Designing a minibinder against a thioesterase from Alphaproteobacteria

Target sequence: MSENPDIADYPFQVSENVRFSETDQMGHVNNTVFGVYFEIGRSTYLSENGFYGQDQVGFVIVKTEITFRGMILWPGRVTIGTRVGRVGTSSFDMEQLLMQDDRIVGSAMSTMVVIDLETNSATPIPDAIRAVLNA

Starting binder sequence: GDFFDKRKYYVVILVPRENDDDDDDDDLKKLFEDSFDNYKEVEEAFNEKFEDLYSKYLFDDDDYAVRDVLFTDEDEYEEYIKKLKK

Predicted structure:
Amino acid sequence: MSENPDIADYPFQVSENVRFSETDQMGHVNNTVFGVYFEIGRSTYLSENGFYGQDQVGFVIVKTEITFRGMILWPGRVTIGTRVGRVGTSSFDMEQLLMQDDRIVGSAMSTMVVIDLETNSATPIPDAIRAVLNA
Amino acid sequence: GDFFDKRKYYVVILVPRENDDDDDDDDLKKLFEDSFDNYKEVEEAFNEKFEDLYSKYLFDDDDYAVRDVLFTDEDEYEEYIKKLKK
């Protein structure tokens, strides 16, 4: 039996209610909303780990790849699992899984770059942030 | 958020190959690529194209493989596209 991604391998988890306004006439969530859920997962991770408000650094995505695996239905809830992947000098990967009930409905991989807000250029990941990413 | 205020956004949409028997070894094909000057234009393009493209390629949950890829770095985008044509 092949292994499938498991939400348990994504320790940082956020849940959201599906809103009716996010659905089409058939009650399926529009695919652009998947990006919103993934962004909520990433932003909540960054916020809860204290990354926002660090002196003079910001975060930008240079790549995000979203794989759509199934439909999200209303009414219901989704769970966004987020974990850190590769950690480089100025960049790191965030890997995510999106679940509704026991179904995998999507996955994402995003490459984040830390930027110096004064120069708007990539800068090495500050030590405090790196320690959290590697924990 | 973490997408805003880049010079250009590069987008690729990948979809399952039609009659994906084994004539091609690739799992996905490029259906659409474009670039935009701001994220609002990306959202508008996704909304307009998404309704037409994704409804055609929706599958059972187990085999759903439509993929959106967004870059804000032109070199990474070009490297990604180069790999896709193989």

Every structure and binding effect described here is predicted by computer, not measured.

True or false: a design with Asp61→Gln, Leu70→Ala and Tyr80→Val binds less tightly than the incumbent, the best design so far, here the starting binder. True: predicted binding is far weaker, with no reliable placement on the target. The binder's Leu70, in its third strand, had rested against target Thr64 and shared backbone hydrogen bonding with it, while Tyr80, in its second helix, lay against target Lys63. Smaller side chains may cover these residues poorly, though no mutation is tested separately.

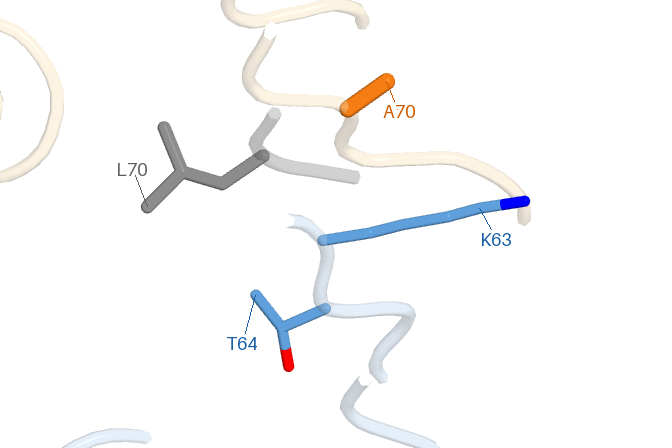
Leu70→Ala beside target Lys63 and Thr64, with the old side chain gray, the new one orange and target residues blue. Here and below, any dashes link polar atoms that lie close in one sampled model; a bond that most other predictions lack is treated as absent in the text.

Does Phe71→Trp loosen the binder's hold? Yes, the predicted hold is much reduced, and the binder's position becomes uncertain. Phe71, also in the third strand, lies against target Lys63. A ring suits the hydrocarbon stretch of a lysine, but tryptophan's larger one may not fit here.

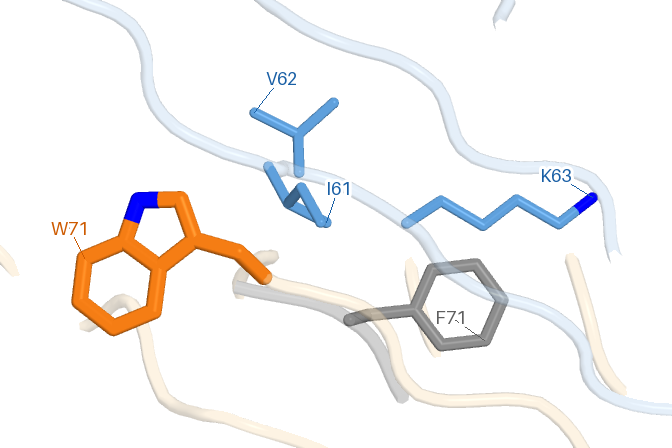
Phe71→Trp laid onto the earlier pose, near target Ile61, Val62 and Lys63.

In what direction, if any, would Leu70→Ile move binding? Predicted binding stays roughly put, and the incumbent remains. Isoleucine keeps both the backbone hydrogen bonding and the side-chain contact with target Thr64, suggesting that a similarly sized hydrophobic residue can do this job.

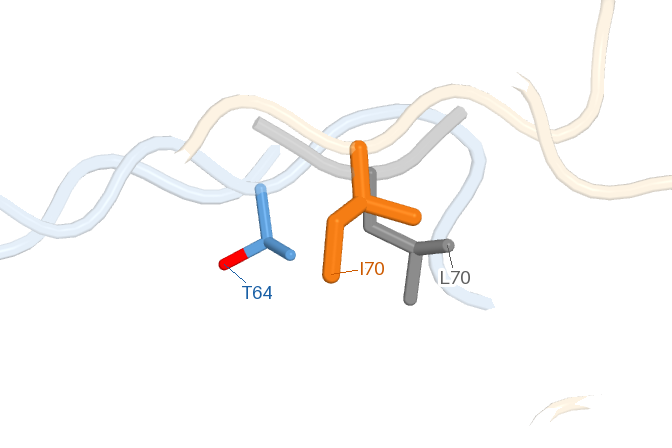
Leu70→Ile beside target Thr64.

Would you expect Glu76→Tyr to help the binder engage the target? Predicted engagement is about the same, so the mutation is not kept. From the binder's second helix, glutamate only grazes target Val62 and Lys63, whereas tyrosine settles against target Val62 and Thr111. Extra contact does not necessarily bring a benefit.

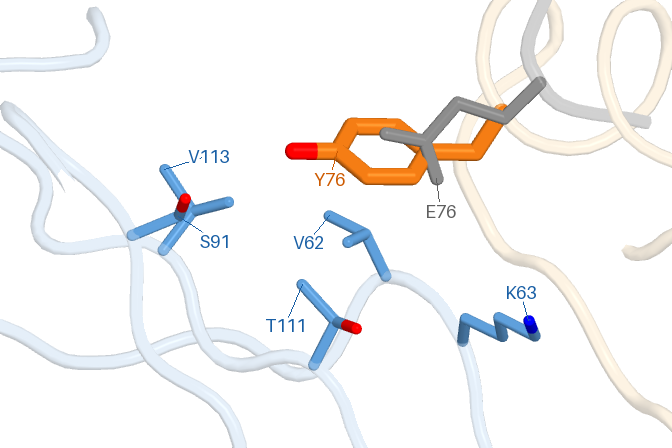
Glu76→Tyr among target Val62, Lys63, Ser91, Thr111 and Val113.

Would Asp20→Leu be a gain or a loss? A large predicted gain, and this design becomes the incumbent. The aspartate, in a binder loop, had no lasting target contact, but leucine lies against target Arg69, plausibly along its hydrocarbon stem. The pose also shifts: the binder's Phe3 gains target Val60 and Ile115, and its Phe4 gains Ile115 too, while its Tyr64 leaves target Arg69. Some of the benefit may therefore arise away from the mutation.

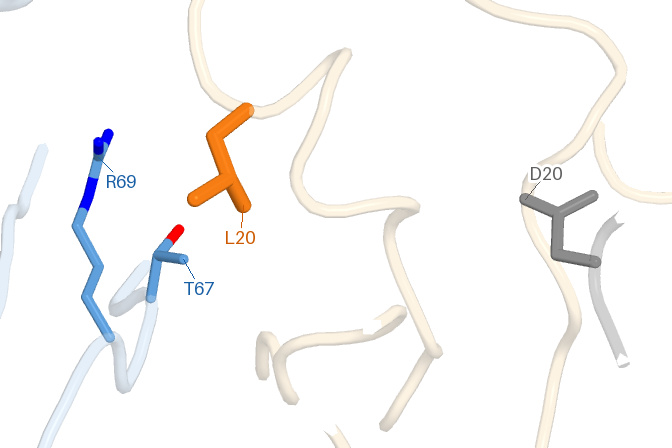
Asp20→Leu near target Thr67 and Arg69, with the old binder laid onto the new pose.

Would a design with Phe3→Tyr, Ala65→Ser and Val69→Ser be preferred over the incumbent? No, it is predicted to bind far worse and cannot be placed reliably. The binder's Phe3 had nestled among target Val60, Ile115 and Leu117, its Ala65 brushed target Thr67 and Phe68, and its Val69 met target Glu65. Each mutation adds a hydroxyl at a nonpolar side chain's position, which may be costly in combination.

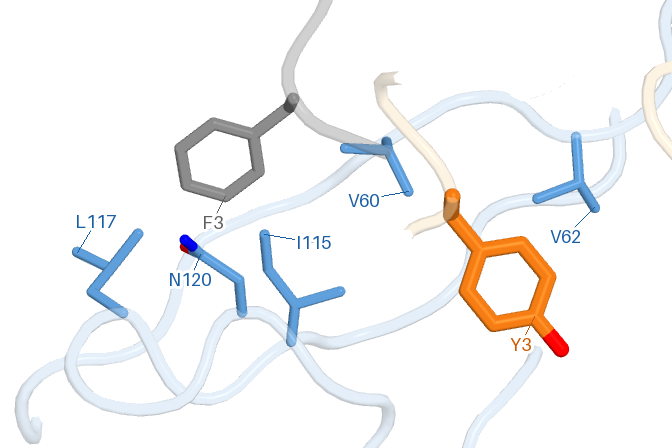
Phe3→Tyr laid onto the earlier pose, near target Val60, Val62, Ile115 and Leu117.

True or false: Leu20→Asp, Asp68→Phe and Leu70→Val together weaken binding. True, by a large predicted margin. Both strand positions keep their backbone hydrogen bonds, though binder position 68 stops touching target Phe68. The pose shifts, and the binder's Arg17, residue 20 and Asp21 all lose hold of target Arg69. Undoing the earlier leucine gain is the likeliest cause.

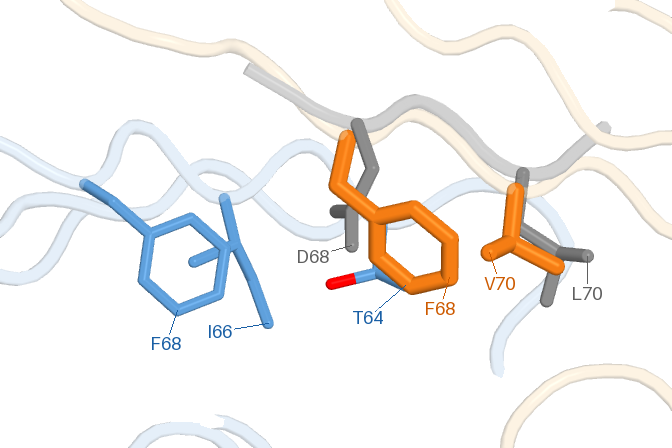
Asp68→Phe and Leu70→Val beside target Thr64, Ile66 and Phe68.

Do Phe3→Tyr, Leu58→Phe and Thr72→Gln reduce the binder's hold? Yes, the predicted hold is weaker. The new Gln72 stays against target Val62 and adds a hydrogen bond to the backbone of target Ile61. However, Tyr3 leaves the hydrophobic patch around target Val60, and Phe58, in the binder's first helix, loses leucine's contacts with target Phe68, Gly70 and Met71. Those losses probably outweigh the new bond.

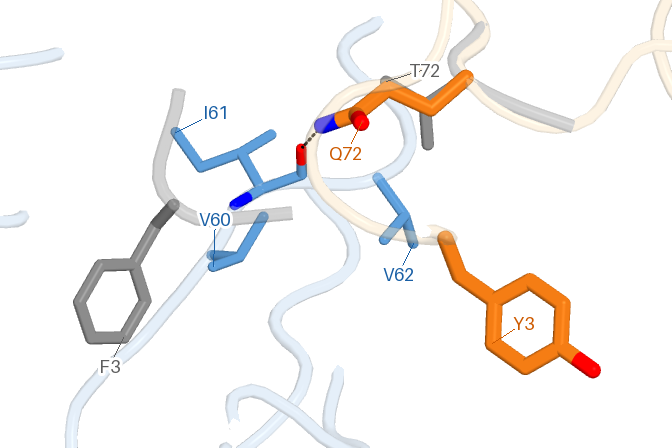
Phe3→Tyr and Thr72→Gln near target Val60, Ile61 and Val62, with the old binder laid onto the new pose.

Which way would Leu20→Lys, Asp21→Asn and Phe46→Arg move binding? Sharply downward, by prediction. The pose shifts and none of the new residues keeps a stable target contact. Gone are Leu20's contact and Asp21's salt bridge with target Arg69, along with the fit of Phe46, in the first helix, against target Asn31 and Thr32. Making this loop more positive beside an arginine may contribute.

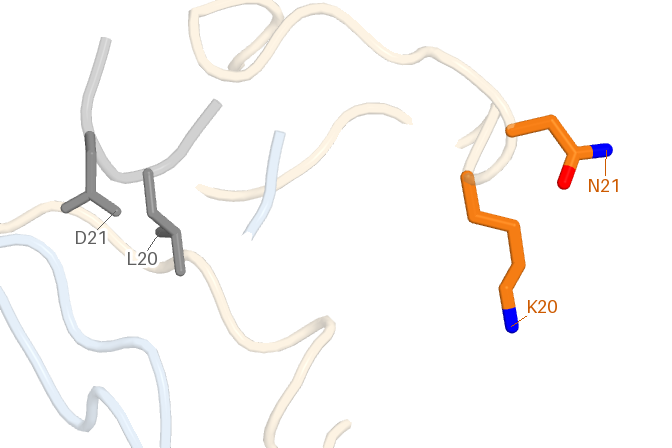
Asp21→Asn and Leu20→Lys, with the old binder laid onto the new pose and no target residue close enough to draw.

Would you expect Arg17→Glu, Tyr39→Lys and Leu70→Asn to help? No, they are predicted to hinder binding severely, leaving no dependable pose. The binder's Arg17 and Tyr39 had hydrogen-bonded to the target backbone at Arg69 and Ile61, respectively. Glutamate cannot ordinarily donate such a bond, and asparagine is a polar substitute for leucine against target Thr64. Any of the mutations could be responsible.

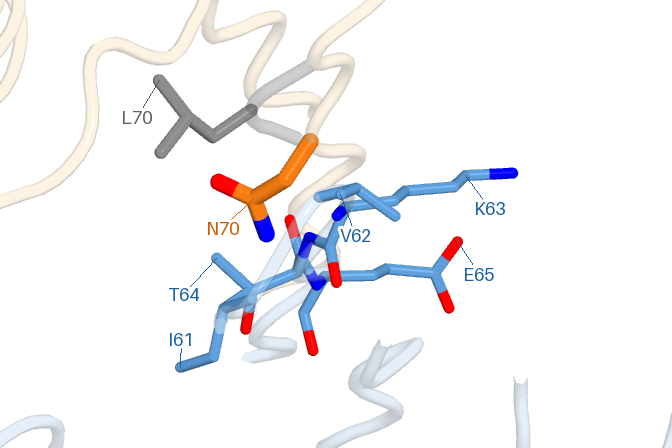
Leu70→Asn laid onto the earlier pose, beside the target stretch from Ile61 to Glu65.

Is Phe71→Ile a gain or a loss? A predicted loss. Isoleucine still touches target Lys63, but the pose shifts. Despite new contacts nearby, the binder's Arg17 and Leu20 part from target Arg69, and its Asp21 from target Pro5. Since tryptophan also does worse, phenylalanine's particular size and shape seem to help seat the binder.

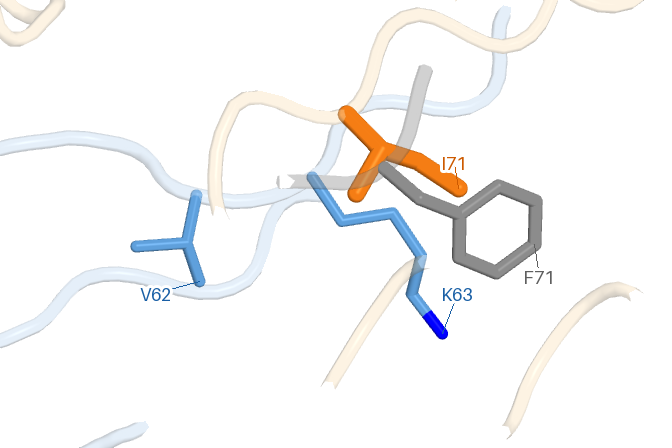
Phe71→Ile beside target Val62 and Lys63.

Would a design with Leu20→His, Glu51→Asp and Val66→Leu be preferred? No, the incumbent is predicted to bind much better. The new Leu66 adds contact with target Phe68, and binder position 51 remains at the fringe of the interface. But His20 makes no lasting contact, the pose shifts, and the binder's Arg17 and Asp21 also release target Arg69. Disruption of this loop is again a plausible explanation.

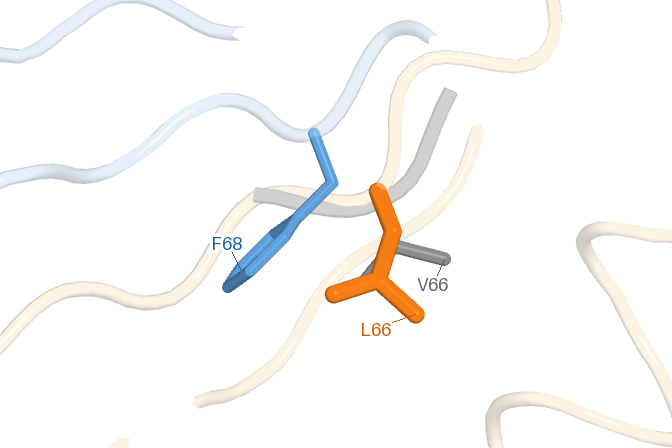
Val66→Leu beside target Phe68.

True or false: the design with Asp21→Asn, Val66→Ile and Arg67→Lys binds less tightly than the incumbent. False: it is predicted to bind more tightly, and all three mutations are carried forward. Asn21 gives up the salt bridge with target Arg69 to touch target Ser2 and hydrogen-bond with target Asn4 and the backbone of target Glu3. In the binder's strand, Ile66 preserves backbone pairing with target Phe68, and Lys67 retains the salt bridge with target Glu65. The new loop bonds may help, but the credit cannot be divided.

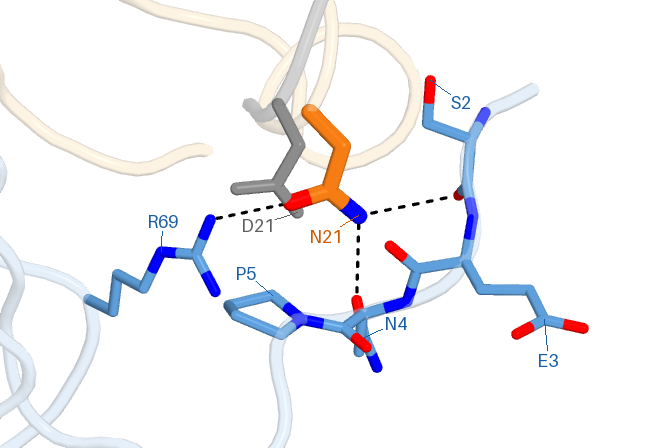
Asp21→Asn with target Ser2, Glu3, Asn4, Pro5 and Arg69.

Do Arg17→Gln, Phe46→Tyr and Lys67→Glu loosen the hold? Yes, the predicted hold is far weaker and the placement unreliable. Glutamate replaces the salt-bridge partner of target Glu65 with a like charge, a plausible source of repulsion. The other mutations alter residues that had met the backbone of target Arg69 and lain against target Asn31 and Phe68, so they may share the blame.

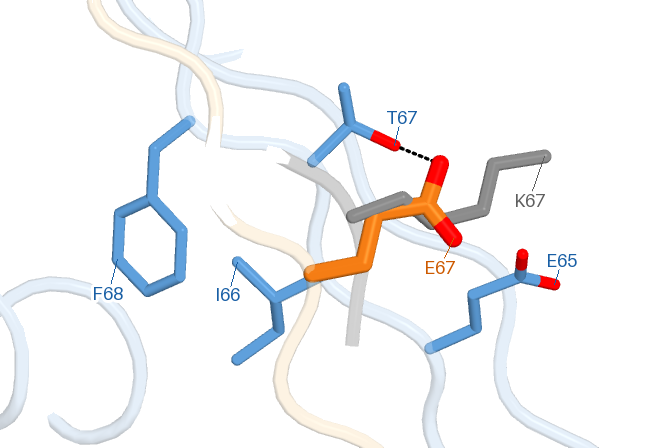
Lys67→Glu near target Glu65, Ile66, Thr67 and Phe68.

In what direction would Phe4→Tyr, Asn47→Thr and Phe71→Tyr move binding? Predicted binding falls steeply, and the binder adopts a different pose. Its position 4 loses target Val60, and its position 47 loses a hydrogen bond to target Asn31. Tyr71 leaves target Lys63 for target Asn17, Pro75, Gly76 and Arg77. This fits a preference for phenylalanine at binder position 71, without isolating it.

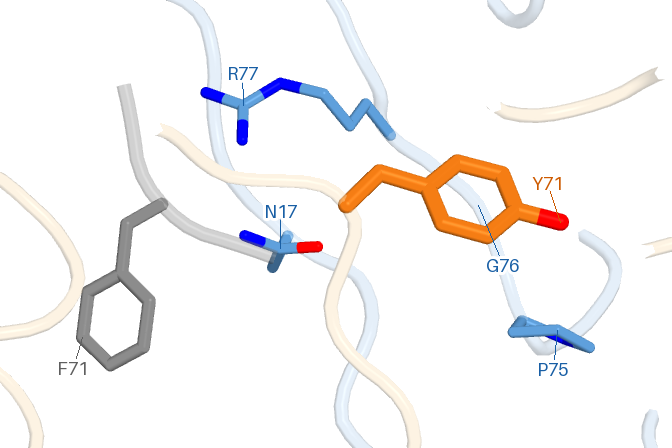
Phe71→Tyr near target Asn17, Pro75, Gly76 and Arg77, with the old binder laid onto the new pose.

Should Asn19→His, Leu20→Met and Phe46→Tyr help engagement? No, predicted engagement is much poorer. Binder position 19 has no stable contact either way, and Met20 still meets target Arg69. Tyr46 stays against target Asn31 but trades target Phe68 for Thr32, while the binder's Tyr39 loses its bond to the backbone of target Ile61. These modest changes do not clearly explain so large a drop.

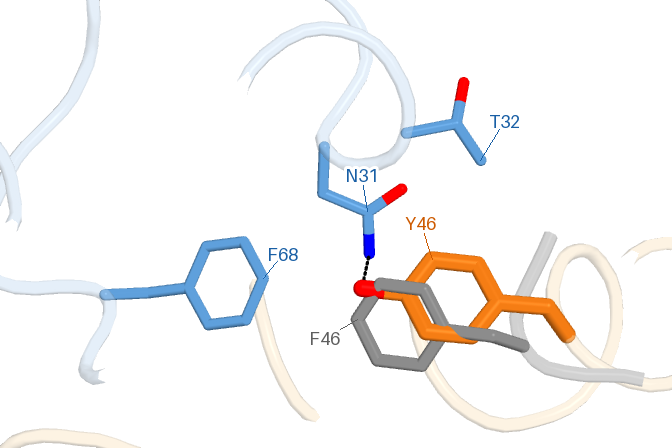
Phe46→Tyr beside target Asn31, Thr32 and Phe68.

Would Arg17→His, Phe50→Asp and Tyr54→Glu be a gain or a loss? A large predicted loss, with no trustworthy pose. In the binder's first helix, Phe50 had covered target Asn31 and Phe68, and Tyr54 had lain against target Met71 and bonded to its backbone. Acids are probably poor replacements on this partly hydrophobic surface, and histidine may not reach the backbone of target Arg69 as arginine did.

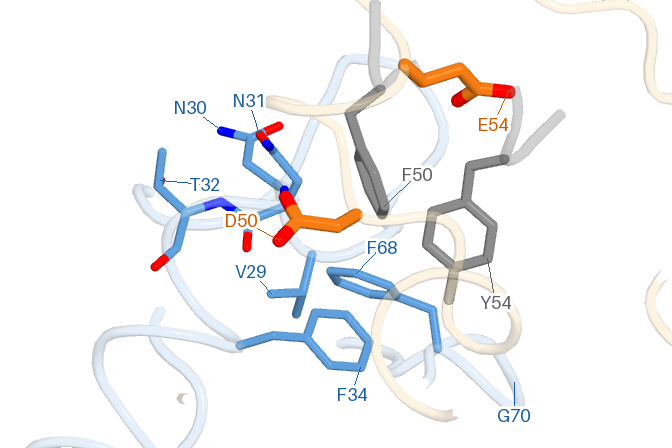
Tyr54→Glu and Phe50→Asp laid onto the earlier pose, near target Asn31, Thr32, Phe68 and Gly70.

Would a design with Phe3→Tyr, Asp68→Phe and Thr72→Val be preferred? Yes, it is predicted to bind better and becomes the incumbent. Tyr3 keeps target Val60 but loses target Val62, Ile115 and Ala122. The binder's Phe68 and Val72 keep backbone pairing with target Ile66 and Val62, respectively, and its Leu70 regains contact with target Thr64. Phenylalanine and valine both suit strands and may steady the pairing, though the contacts do not settle the cause. The first two mutations also appear in losing designs, so their company seems to matter.

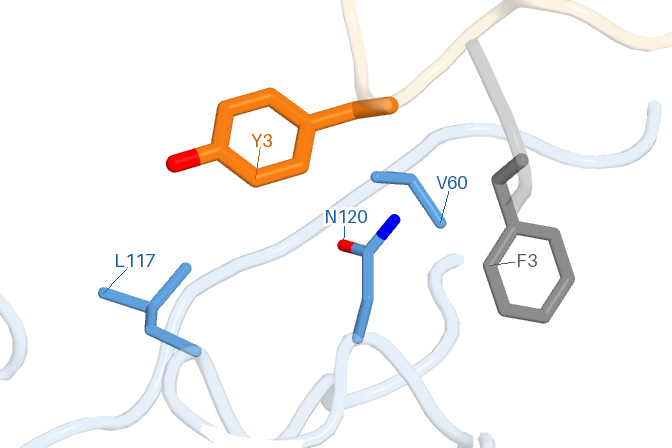
Phe3→Tyr near target Val60, Leu117 and Asn120, with the old binder laid onto the new pose.

True or false: Leu20→Met alone weakens binding. True, predicted binding is weaker, and leucine stays. Methionine still touches target Arg69, but the binder's Asn21 loses its bond to the backbone of target Glu3, and its Glu51 approaches the like-charged target Asp24. Leucine's branched shape may position the loop better than the more flexible methionine.

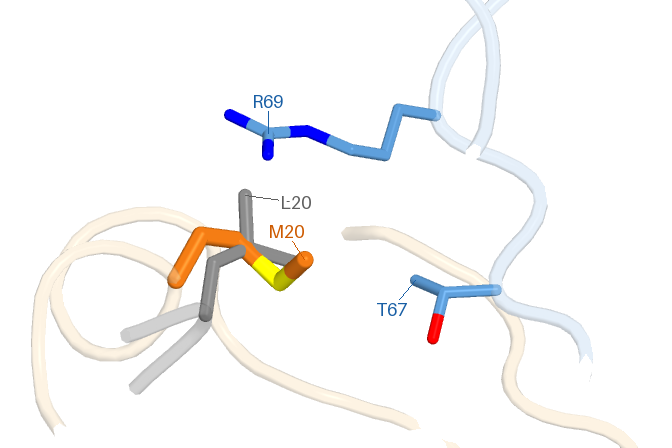
Leu20→Met near target Thr67 and Arg69.

The best design overall carries Phe3→Tyr, Asp20→Leu, Asp21→Asn, Val66→Ile, Arg67→Lys, Asp68→Phe and Thr72→Val. It has a confidently modelled interface and is predicted to bind far better than the starting binder.

Final binder sequence: GDYFDKRKYYVVILVPRENLNDDDDDDLKKLFEDSFDNYKEVEEAFNEKFEDLYSKYLFDDDDYAIKFVLFVDEDEYEEYIKKLKK

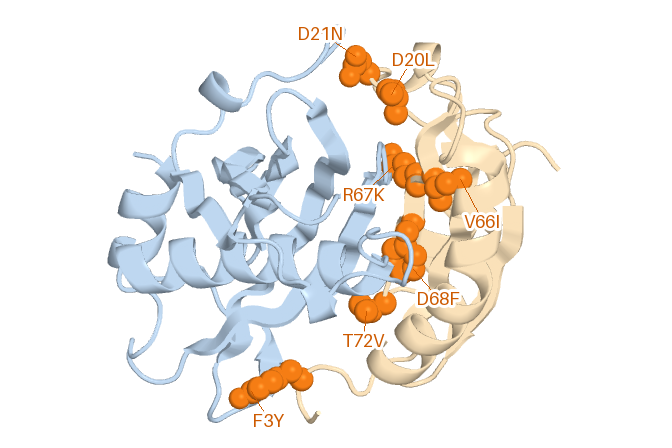
The whole final complex, with the target pale blue, the binder pale orange and side chains that differ from the start as orange spheres.

The predictions favor a binder whose residues 66 to 72 pair, backbone to backbone, with the target strand at Phe68, Ile66, Thr64 and Val62. Along this stretch they favor leucine or isoleucine at binder position 70 against target Thr64, phenylalanine at 71 against target Lys63, and a positive residue at 67 facing target Glu65. The clearest single gain is leucine at binder position 20 against target Arg69.

With less certainty, because these positions change only in groups, they favor asparagine at binder position 21 near the target's N-terminus, aromatic rings at 3 and 4 over target Val60, and aromatic rings at 46, 50 and 54 over target Asn31, Phe68 and Met71. The binder's Tyr39 and Asn47 supply hydrogen bonds to the backbone of target Ile61 and to target Asn31.

The predictions argue against replacing the binder's Leu20 or Phe71, even with other hydrophobic residues, and suggest avoiding an acid opposite target Glu65 or charges in place of the first helix's aromatic rings. An added contact appears to be worth little if it unseats the rest of the interface.